User: The target is the excreted virulence factor EspC from Pseudonocardia, possibly just one domain: MSDLGEVRAVLAGVAEQLGSAYQQAGIARARLEDAVAVLDGLGEQHSEPLVPAELLQATEELERGLGLITGGASAVADIDARL

The starting design is a 74-residue minibinder: SSMIDTQESLIKALEAIVERTPKVNPKLSKTLKKKAKKVKKIPDDNDPLPPEVMSAFFKAAADFLDELIDELSN

Predicted starting complex, target first:
């Protein structure tokens, strides 16, 4: 029983840290979107595109990263359910 | 795709911003270059990456982007 309690405590800690990672990734995504808007506006002012293609690609990859964190959280929940 | 792919793609984006910034704002470019180096140091070779390393990476990337947005919006 104490060994199972220890395993569950570890799983709870991992789940909490995945939640924090998800929150920080969400903030980063919002900042990426804001940065695109700012650089796009500056590009119009200067008649020069300033949004790098890499920034748009990173937005797509960050969406996939958020999905991976959610998948990890689900995996932890599945493990806990089987204890 | 993997979390390594996500982090590499974001690092490339930040580096691309640093490369373009000297022409617009040389002082900001110096600050962003320093922040980009901090972001680049955070990931390790593990797959999957530990969640606390993920948190630190995304927080540092958000800090970079905050500096960019703040300086270019004012």
């Amino acid at each position: 029983m104490s060994d199972l309690g220890e395993v569950r405590a570890v799983l709870a800690g991992v789940a909490e840290q995945l939640g924090s990672a998800y929150q920080q990734a969400g903030i980063a995504r919002a900042r990426l979107e804001d940065a695109v808007a700012v650089l796009d506006g500056l590009g119009e002012q200067h008649s020069e595109p300033l949004v790098p293609a890499e920034l748009l690609q990173a937005t797509e990859e960050l969406e996939r990263g958020l999905g991976l964190i959610t998948g990890g959280a689900s995996a932890v929940a599945d493990i806990d359910a089987r204890l | 795709s993997s979390m390594i792919d996500t982090q590499e793609s974001l690092i490339k984006a930040l580096e691309a911003i640093v490369e373009r910034t000297p022409k617009v704002n040389p002082k900001l470019s110096k600050t962003l270059k320093k922040k980009a180096k901090k972001v680049k140091k955070i990931p390790d070779d593990n797959d999957p990456l530990p969640p606390e390393v993920m948190s630190a990476f995304f927080k540092a990337a958000a800090d970079f982007l905050d500096e960019l947005i703040d300086e270019l919006s004012n």

Where does it sit?

Advisor: Its first and third helices lie along a helical face of the target. That site mixes small residues such as Ala21, Ala58 and Gly65 with leucines and charged side chains, and includes a loop carrying Pro49, Leu50 and Pro52. All structures and binding outcomes here are computed, and none has been tested experimentally.

User: What happens to the binder with K59L, I69R and S73M?

Advisor: Binder Ile69 packs against target Arg31, Asp34 and Ala35, while binder Lys59 and Ser73 graze target Gln24 and Val38. Predicted affinity is far lower. Leu59 and Met73 pack against those same partners, and Arg69 forms a salt bridge with target Asp34. However, it also approaches target Arg31, and that repulsion may outweigh the gains.

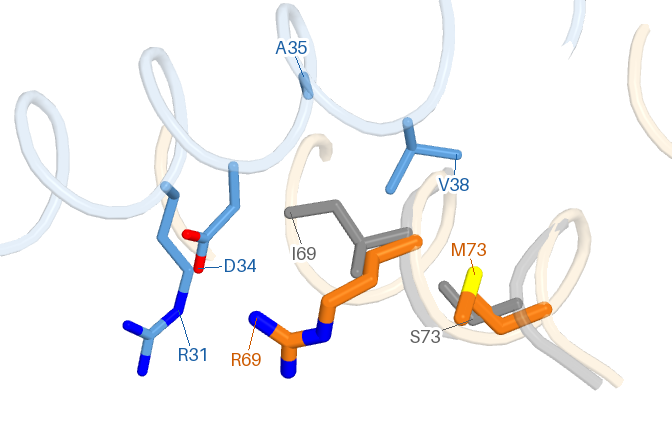
I69R and S73M near target Arg31, Asp34 and Val38, with old side chains gray, new ones orange and target residues blue. Each close-up shows one of several predicted models, with close polar atoms joined by dashes; the text goes by what most predictions agree on, which may be fewer bonds.

User: How about M3L with A13L?

Advisor: Binder Met3 covers target Gly65, Leu68 and Ile69, and binder Ala13 meets target Glu54 and Leu55. The mutant comes out behind in the prediction. Leu3 misses target Ile69. Leu13 adds target Pro52 and Ala58, but neighboring binder residues lose contacts, suggesting that its bulk displaces the first helix.

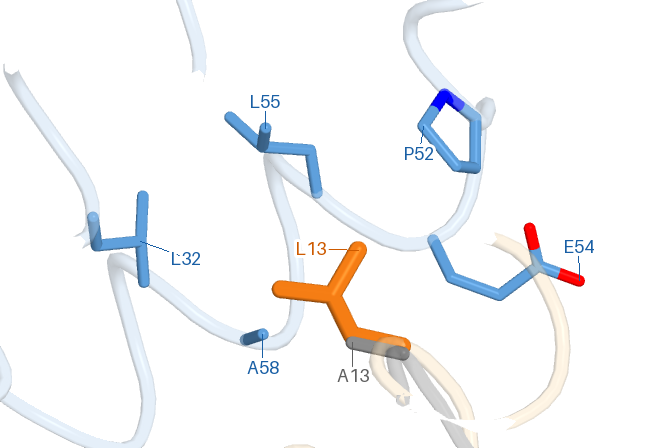
A13L beside target Pro52, Glu54, Leu55 and Ala58.

User: And A13G with R20Y?

Advisor: Binder Ala13 rests on target Glu54 and Leu55; binder Arg20 touches target Pro52 and hydrogen-bonds to the Pro49 backbone. Predicted binding is reduced. Tyr20 packs on target Leu50 and Pro52 without that bond, and Gly13 hardly reaches its partners. Losing alanine's methyl group may cost both packing and helix stability.

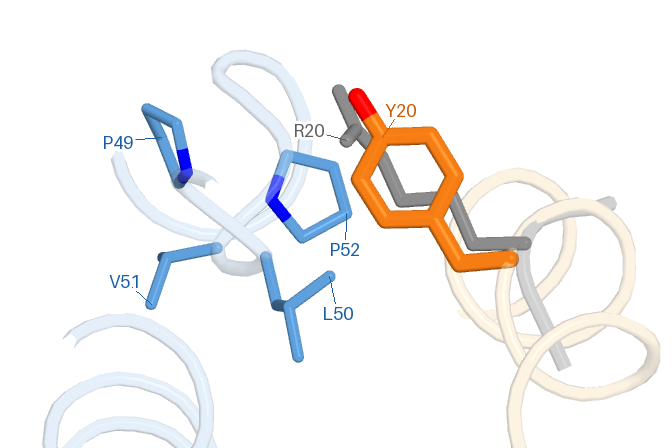
R20Y at the target loop from Pro49 to Pro52.

User: What do I17V and L72D do?

Advisor: Binder Ile17 contacts target Leu55, and binder Leu72 contacts target Val38 and Leu42. Predicted binding is essentially unchanged, so the parent sequence stays. Val17 keeps target Leu55 and adds Pro52, while Asp72 retains only Val38. New packing by binder Val24 and Leu68 may compensate.

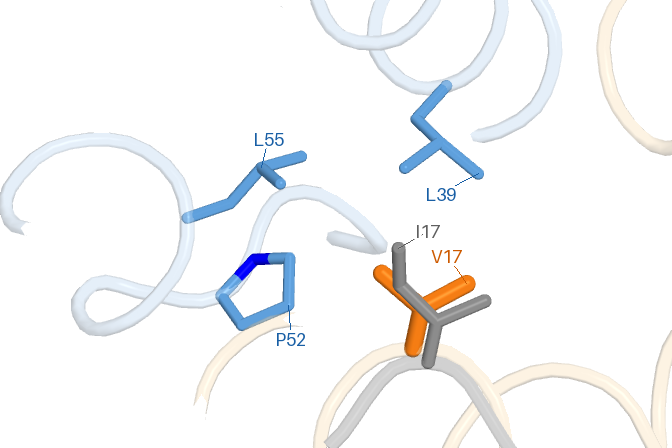
I17V near target Leu39, Pro52 and Leu55.

User: What about K12Y and F58V?

Advisor: Binder Lys12 brushes target Glu54, whereas binder Phe58 spans target Gln24, Ala25, Ala28 and Leu62. This mutant is far inferior by the score, with no reliable docking arrangement. Valine is probably too small to fill the space beside those alanines, though Tyr12 could contribute.

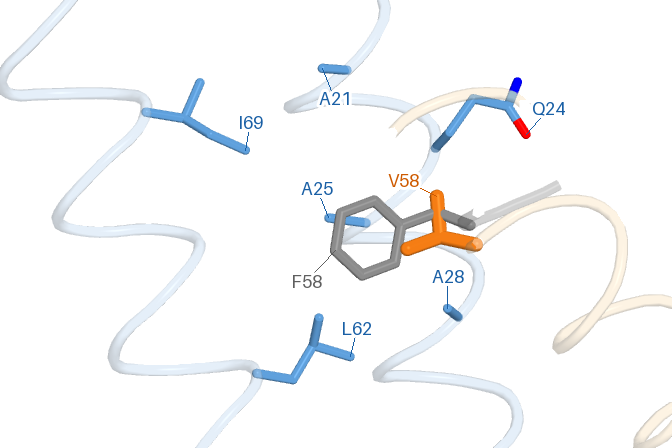
F58V among target Gln24, Ala25, Ala28 and Leu62.

User: How do K59Y and L72M fare?

Advisor: Binder Lys59 skims target Gln24, and binder Leu72 lies against target Val38 and Leu42. Predicted affinity is much lower. The modelled placement is too uncertain for contacts to explain why. Position 72 accepts aspartate in another mutant, which casts tentative suspicion on the bulky Tyr59.

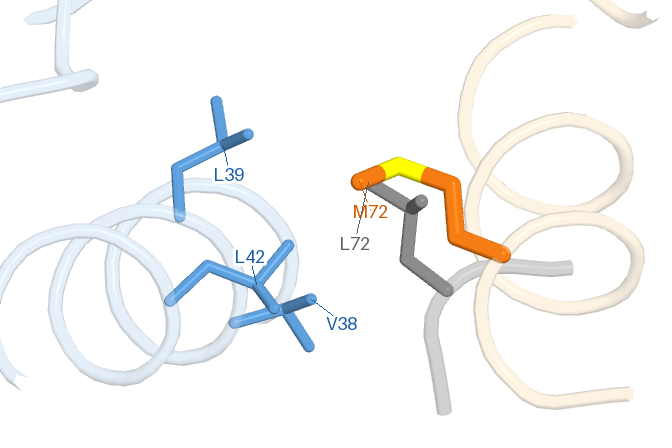
L72M near target Val38, Leu39 and Leu42, with the mutant overlaid on the parent's pose.

User: What about R20I with F58I?

Advisor: Binder Arg20 bonds to the target's Pro49 backbone, and binder Phe58 reaches from target Gln24 across to Leu62. The pair comes out far behind in the prediction. Ile20 trades its bond for packing on target Leu39 and Leu50. Ile58 keeps target Gln24 and Ala25 but loses Ala28 and Leu62, again suggesting that this pocket needs the ring's reach.

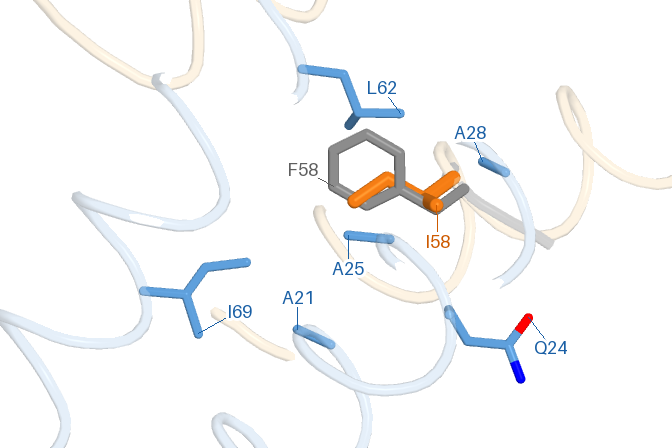
F58I facing target Gln24, Ala25, Ala28 and Leu62.

User: And R20K with V24I?

Advisor: Binder Arg20 engages target Pro49 and Pro52, while binder Val24, in a loop, has no consistent partner. Predicted affinity is higher, and this mutant becomes the parent sequence. Lys20 gives up the hydrogen bond but packs on target Leu50 and Pro52, and Ile24 also reaches Leu50. Together they plausibly bury that hydrophobic patch better.

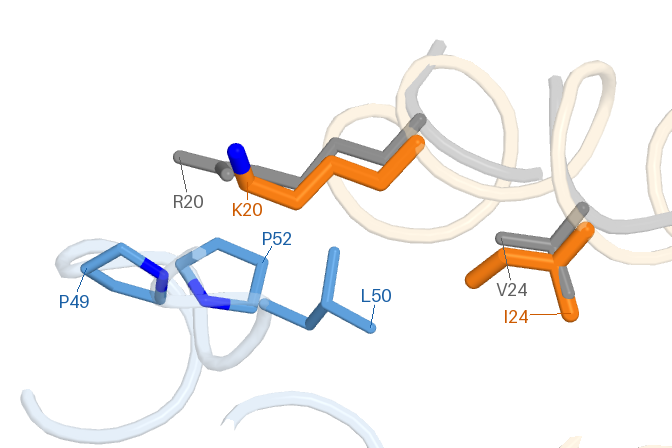
R20K and V24I beside target Pro49, Leu50 and Pro52.

User: What follows from S1A, S2G and M3I?

Advisor: Binder Ser1 lightly touches target Glu61, Arg64 and Leu68, and binder Ser2 grazes Leu68. Binder Met3 covers target Gly65, Leu68 and Ile69. Predicted binding is sharply reduced. Ile3 keeps those partners, Gly2 still grazes, and Ala1 loses steady contact. Serines often stabilize the start of a helix, so their removal may matter, but the local contacts explain little.

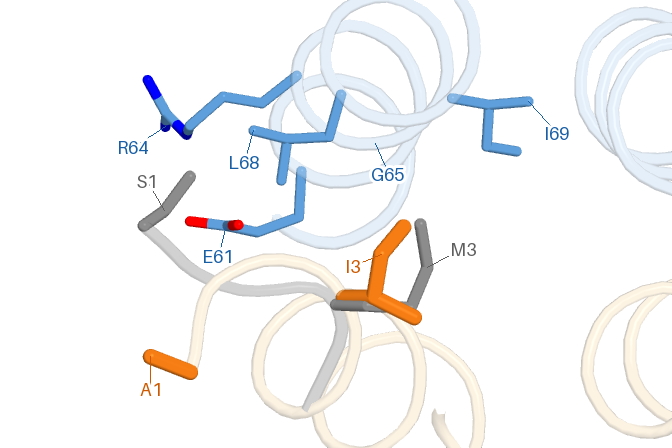
M3I and S1A near target Glu61, Gly65, Leu68 and Ile69.

User: How about K12Y, I17Y and D66Q?

Advisor: Binder Lys12 brushes target Glu54, binder Ile17 packs on target Leu55, and binder Asp66 forms a salt bridge with target Arg31. By the score, the mutant is greatly inferior. Tyr12 finds no steady partner, Tyr17 meets target Pro52 and Leu55, and Gln66 offers Arg31 a neutral hydrogen bond. Binder Thr6 and Ser9 lose their bonds to the target backbone. A shifted helix and the missing charge pair could both contribute.

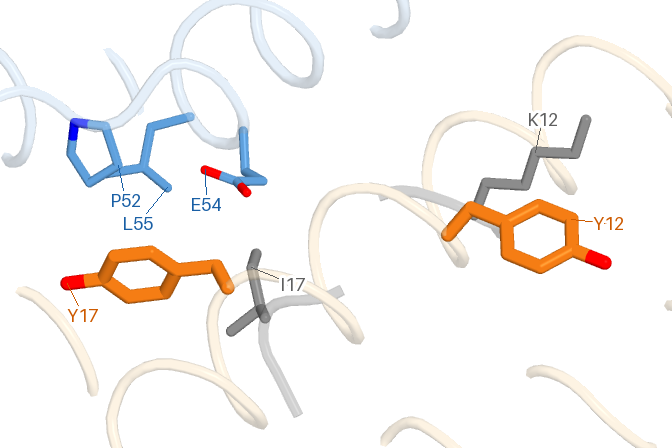
I17Y and K12Y near target Pro52, Glu54 and Leu55, with the parent overlaid on the mutant's pose.

User: What do S1W and S9N do?

Advisor: Binder Ser1 sits lightly near target Glu61, Arg64 and Leu68; binder Ser9 touches target Glu61 and hydrogen-bonds to the Ala58 backbone. Predicted affinity is far lower. Trp1 packs on target Leu68, while Asn9 keeps Glu61 but lacks the bond. Asparagine may be too large where the helices approach closely.

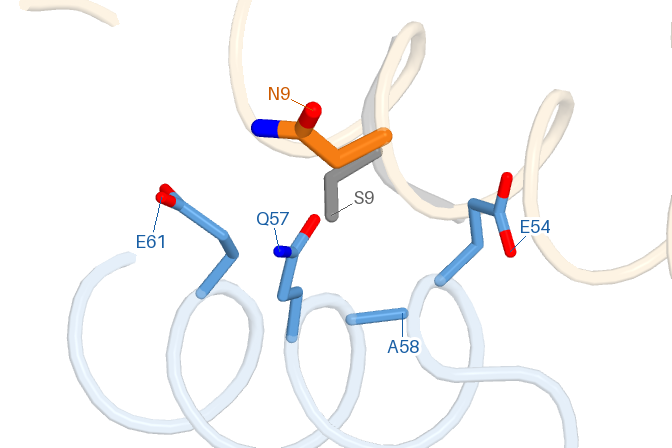
S9N beside target Gln57, Ala58 and Glu61.

User: And T6I, K12R and S55A?

Advisor: Binder Thr6 bonds to the target's Glu61 backbone and packs on Leu62 and Gly65. Binder Lys12 grazes target Glu54, and binder Ser55 bonds to target Ser20 and the Ala21 backbone. The prediction is about level, so none is carried forward. Ile6 and Ala55 pack where the hydroxyls bond, and Arg12 still grazes Glu54. Binder Ser9 loses its bond too, so packing can apparently offset these polar links.

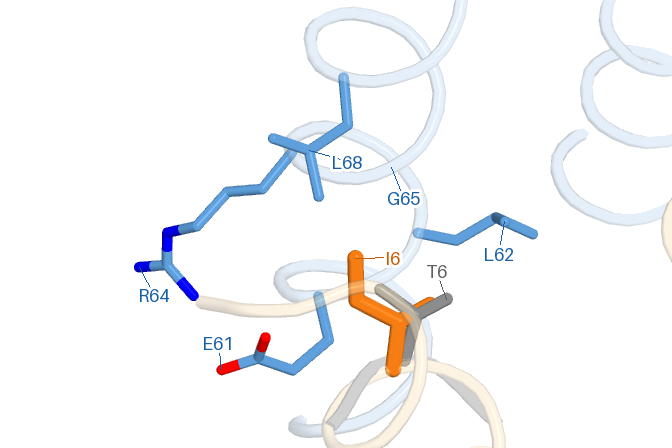
T6I against target Glu61, Leu62 and Gly65.

User: What about S9V with K20Y?

Advisor: Binder Ser9 bonds to the target's Ala58 backbone, and binder Lys20 lies across target Leu50 and Pro52. The mutant falls far behind in the prediction. Val9 packs on target Gln57, Ala58 and Glu61 without bonding, and Tyr20 loses Leu50. Since the parent's Ser9 bond can disappear without an overall penalty, crowding at position 9 or a poorly fitting Tyr20 seems likelier.

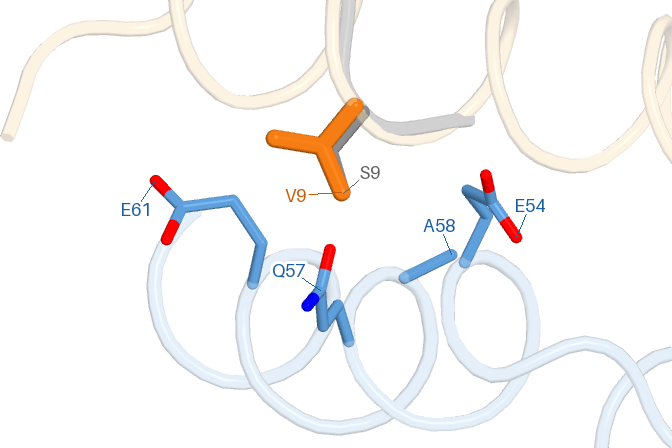
S9V facing target Gln57, Ala58 and Glu61.

User: How do L10V, M54Q and S55A fare?

Advisor: Binder Leu10 touches target Leu32, binder Met54 touches target Ala21 and Ile69, and binder Ser55 bonds to target Ser20 and Ala21. Predicted binding is improved, and all three enter the parent sequence. Val10 only grazes target Ala58, Gln54 barely reaches methionine's partners, and Ala55 packs on target Ala21. Binder Lys59 now rests on target Gln24. The helices may settle together more comfortably, but the contacts give no clear explanation or single cause.

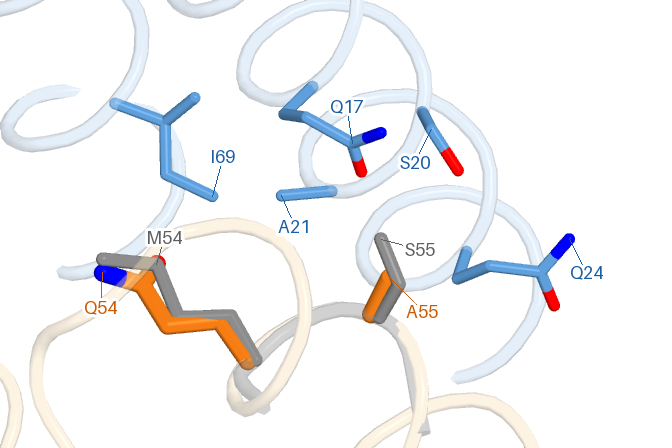
S55A and M54Q near target Ser20, Ala21 and Ile69.

User: What happens with T6L and I17F?

Advisor: Binder Thr6 bonds to the target's Glu61 backbone beside Leu62 and Gly65, and binder Ile17 packs on target Pro52 and Leu55. Predicted affinity is much lower, and no trustworthy pose emerges. Both mutants with a ring at position 17 fare badly, suggesting limited room there, although Leu6 may also fit poorly.

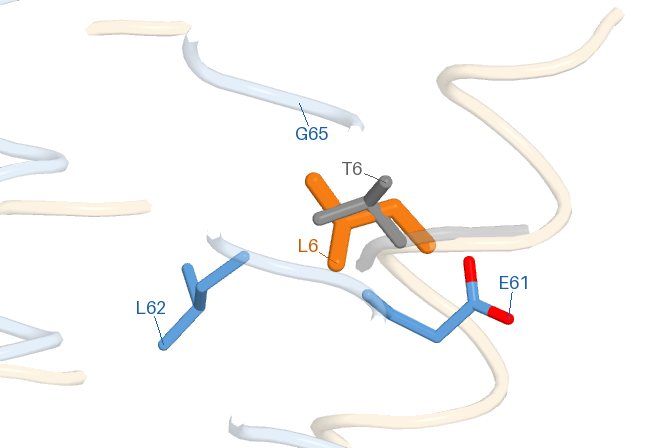
T6L beside target Glu61, Leu62 and Gly65.

User: And K12R with I17V?

Advisor: Binder Lys12 skims target Glu54, and binder Ile17 meets target Pro52 and Leu55. Predicted binding is roughly unchanged, and the parent sequence stands. Both replacements keep those contacts, as suits their similar chemistry. Binder Lys23 gains a salt bridge with target Glu48 while binder Lys20 leaves target Leu50, possibly an even trade.

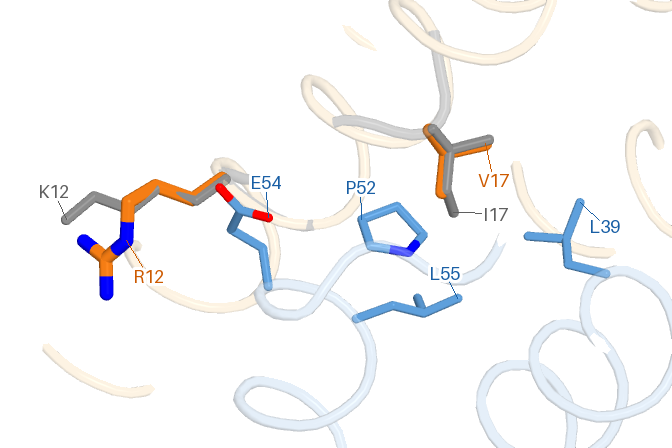
I17V and K12R near target Pro52, Glu54 and Leu55.

User: What about S1K, M3L and K59Q?

Advisor: In this parent, binder Ser1 hydrogen-bonds to target Glu61, binder Met3 covers target Gly65 and Ile69, and binder Lys59 rests on target Gln24. The mutant is inferior by the score. Leu3 adds target Leu68 and Gln59 keeps Gln24, but Lys1 loses the bond and merely brushes the like-charged target Arg64. That exchange is a plausible cause, though it is not isolated.

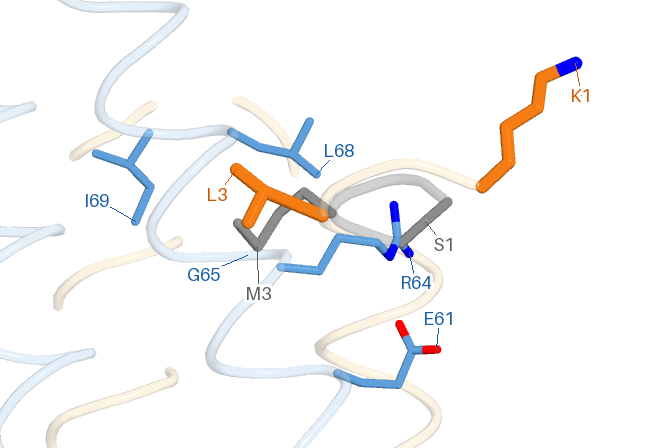
M3L and S1K near target Glu61, Arg64, Gly65, Leu68 and Ile69.

User: Which design is best overall, and what does this target want?

Advisor: The best carries L10V, R20K, V24I, M54Q and S55A: SSMIDTQESVIKALEAIVEKTPKINPKLSKTLKKKAKKVKKIPDDNDPLPPEVQAAFFKAAADFLDELIDELSN

Its modelled interface is confident, and its predicted affinity is far higher than the starting design's.

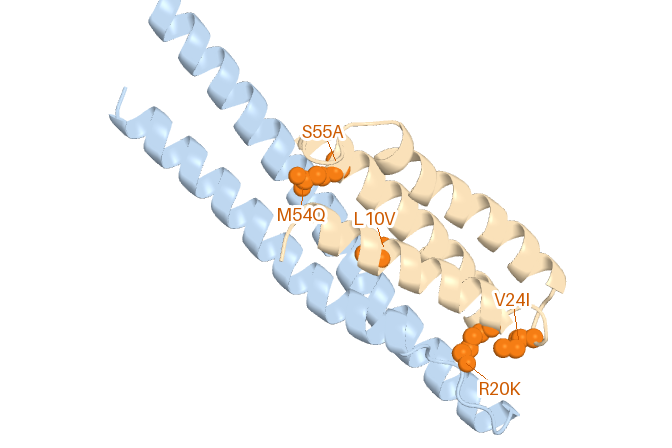
The whole final complex, with the target pale blue, the binder pale orange and side chains that differ from the start as orange spheres.

Because substitutions come in groups, each position's preference is an inference. Along the binder's first helix, the predictions favor small residues where the chains come close: Ser9 at target Ala58, and Ala13 at target Glu54 and Leu55. They also favor keeping binder Ser1 by target Glu61 and Met3 over target Gly65 and Ile69. Binder position 6 takes threonine or isoleucine, and position 17 takes isoleucine or valine against target Pro52 and Leu55. Binder Lys20 and Ile24 cover target Leu50.

On the third helix, the predictions favor the ring of binder Phe58 between target Gln24, Ala25, Ala28 and Leu62, with a small binder Ala55 against target Ala21. Around target Arg31, they favor the negative charge of binder Asp66 and the hydrophobic packing of binder Leu65 and Ile69.

They disfavor binder rings at positions 12, 17 and 20, larger residues at 9 and 13, glycine at 13, smaller residues at 58, and positive charge beside target Arg31. Added contacts often accompany lower predicted affinity here, so a side chain that fits its space is a better choice than one that simply touches more.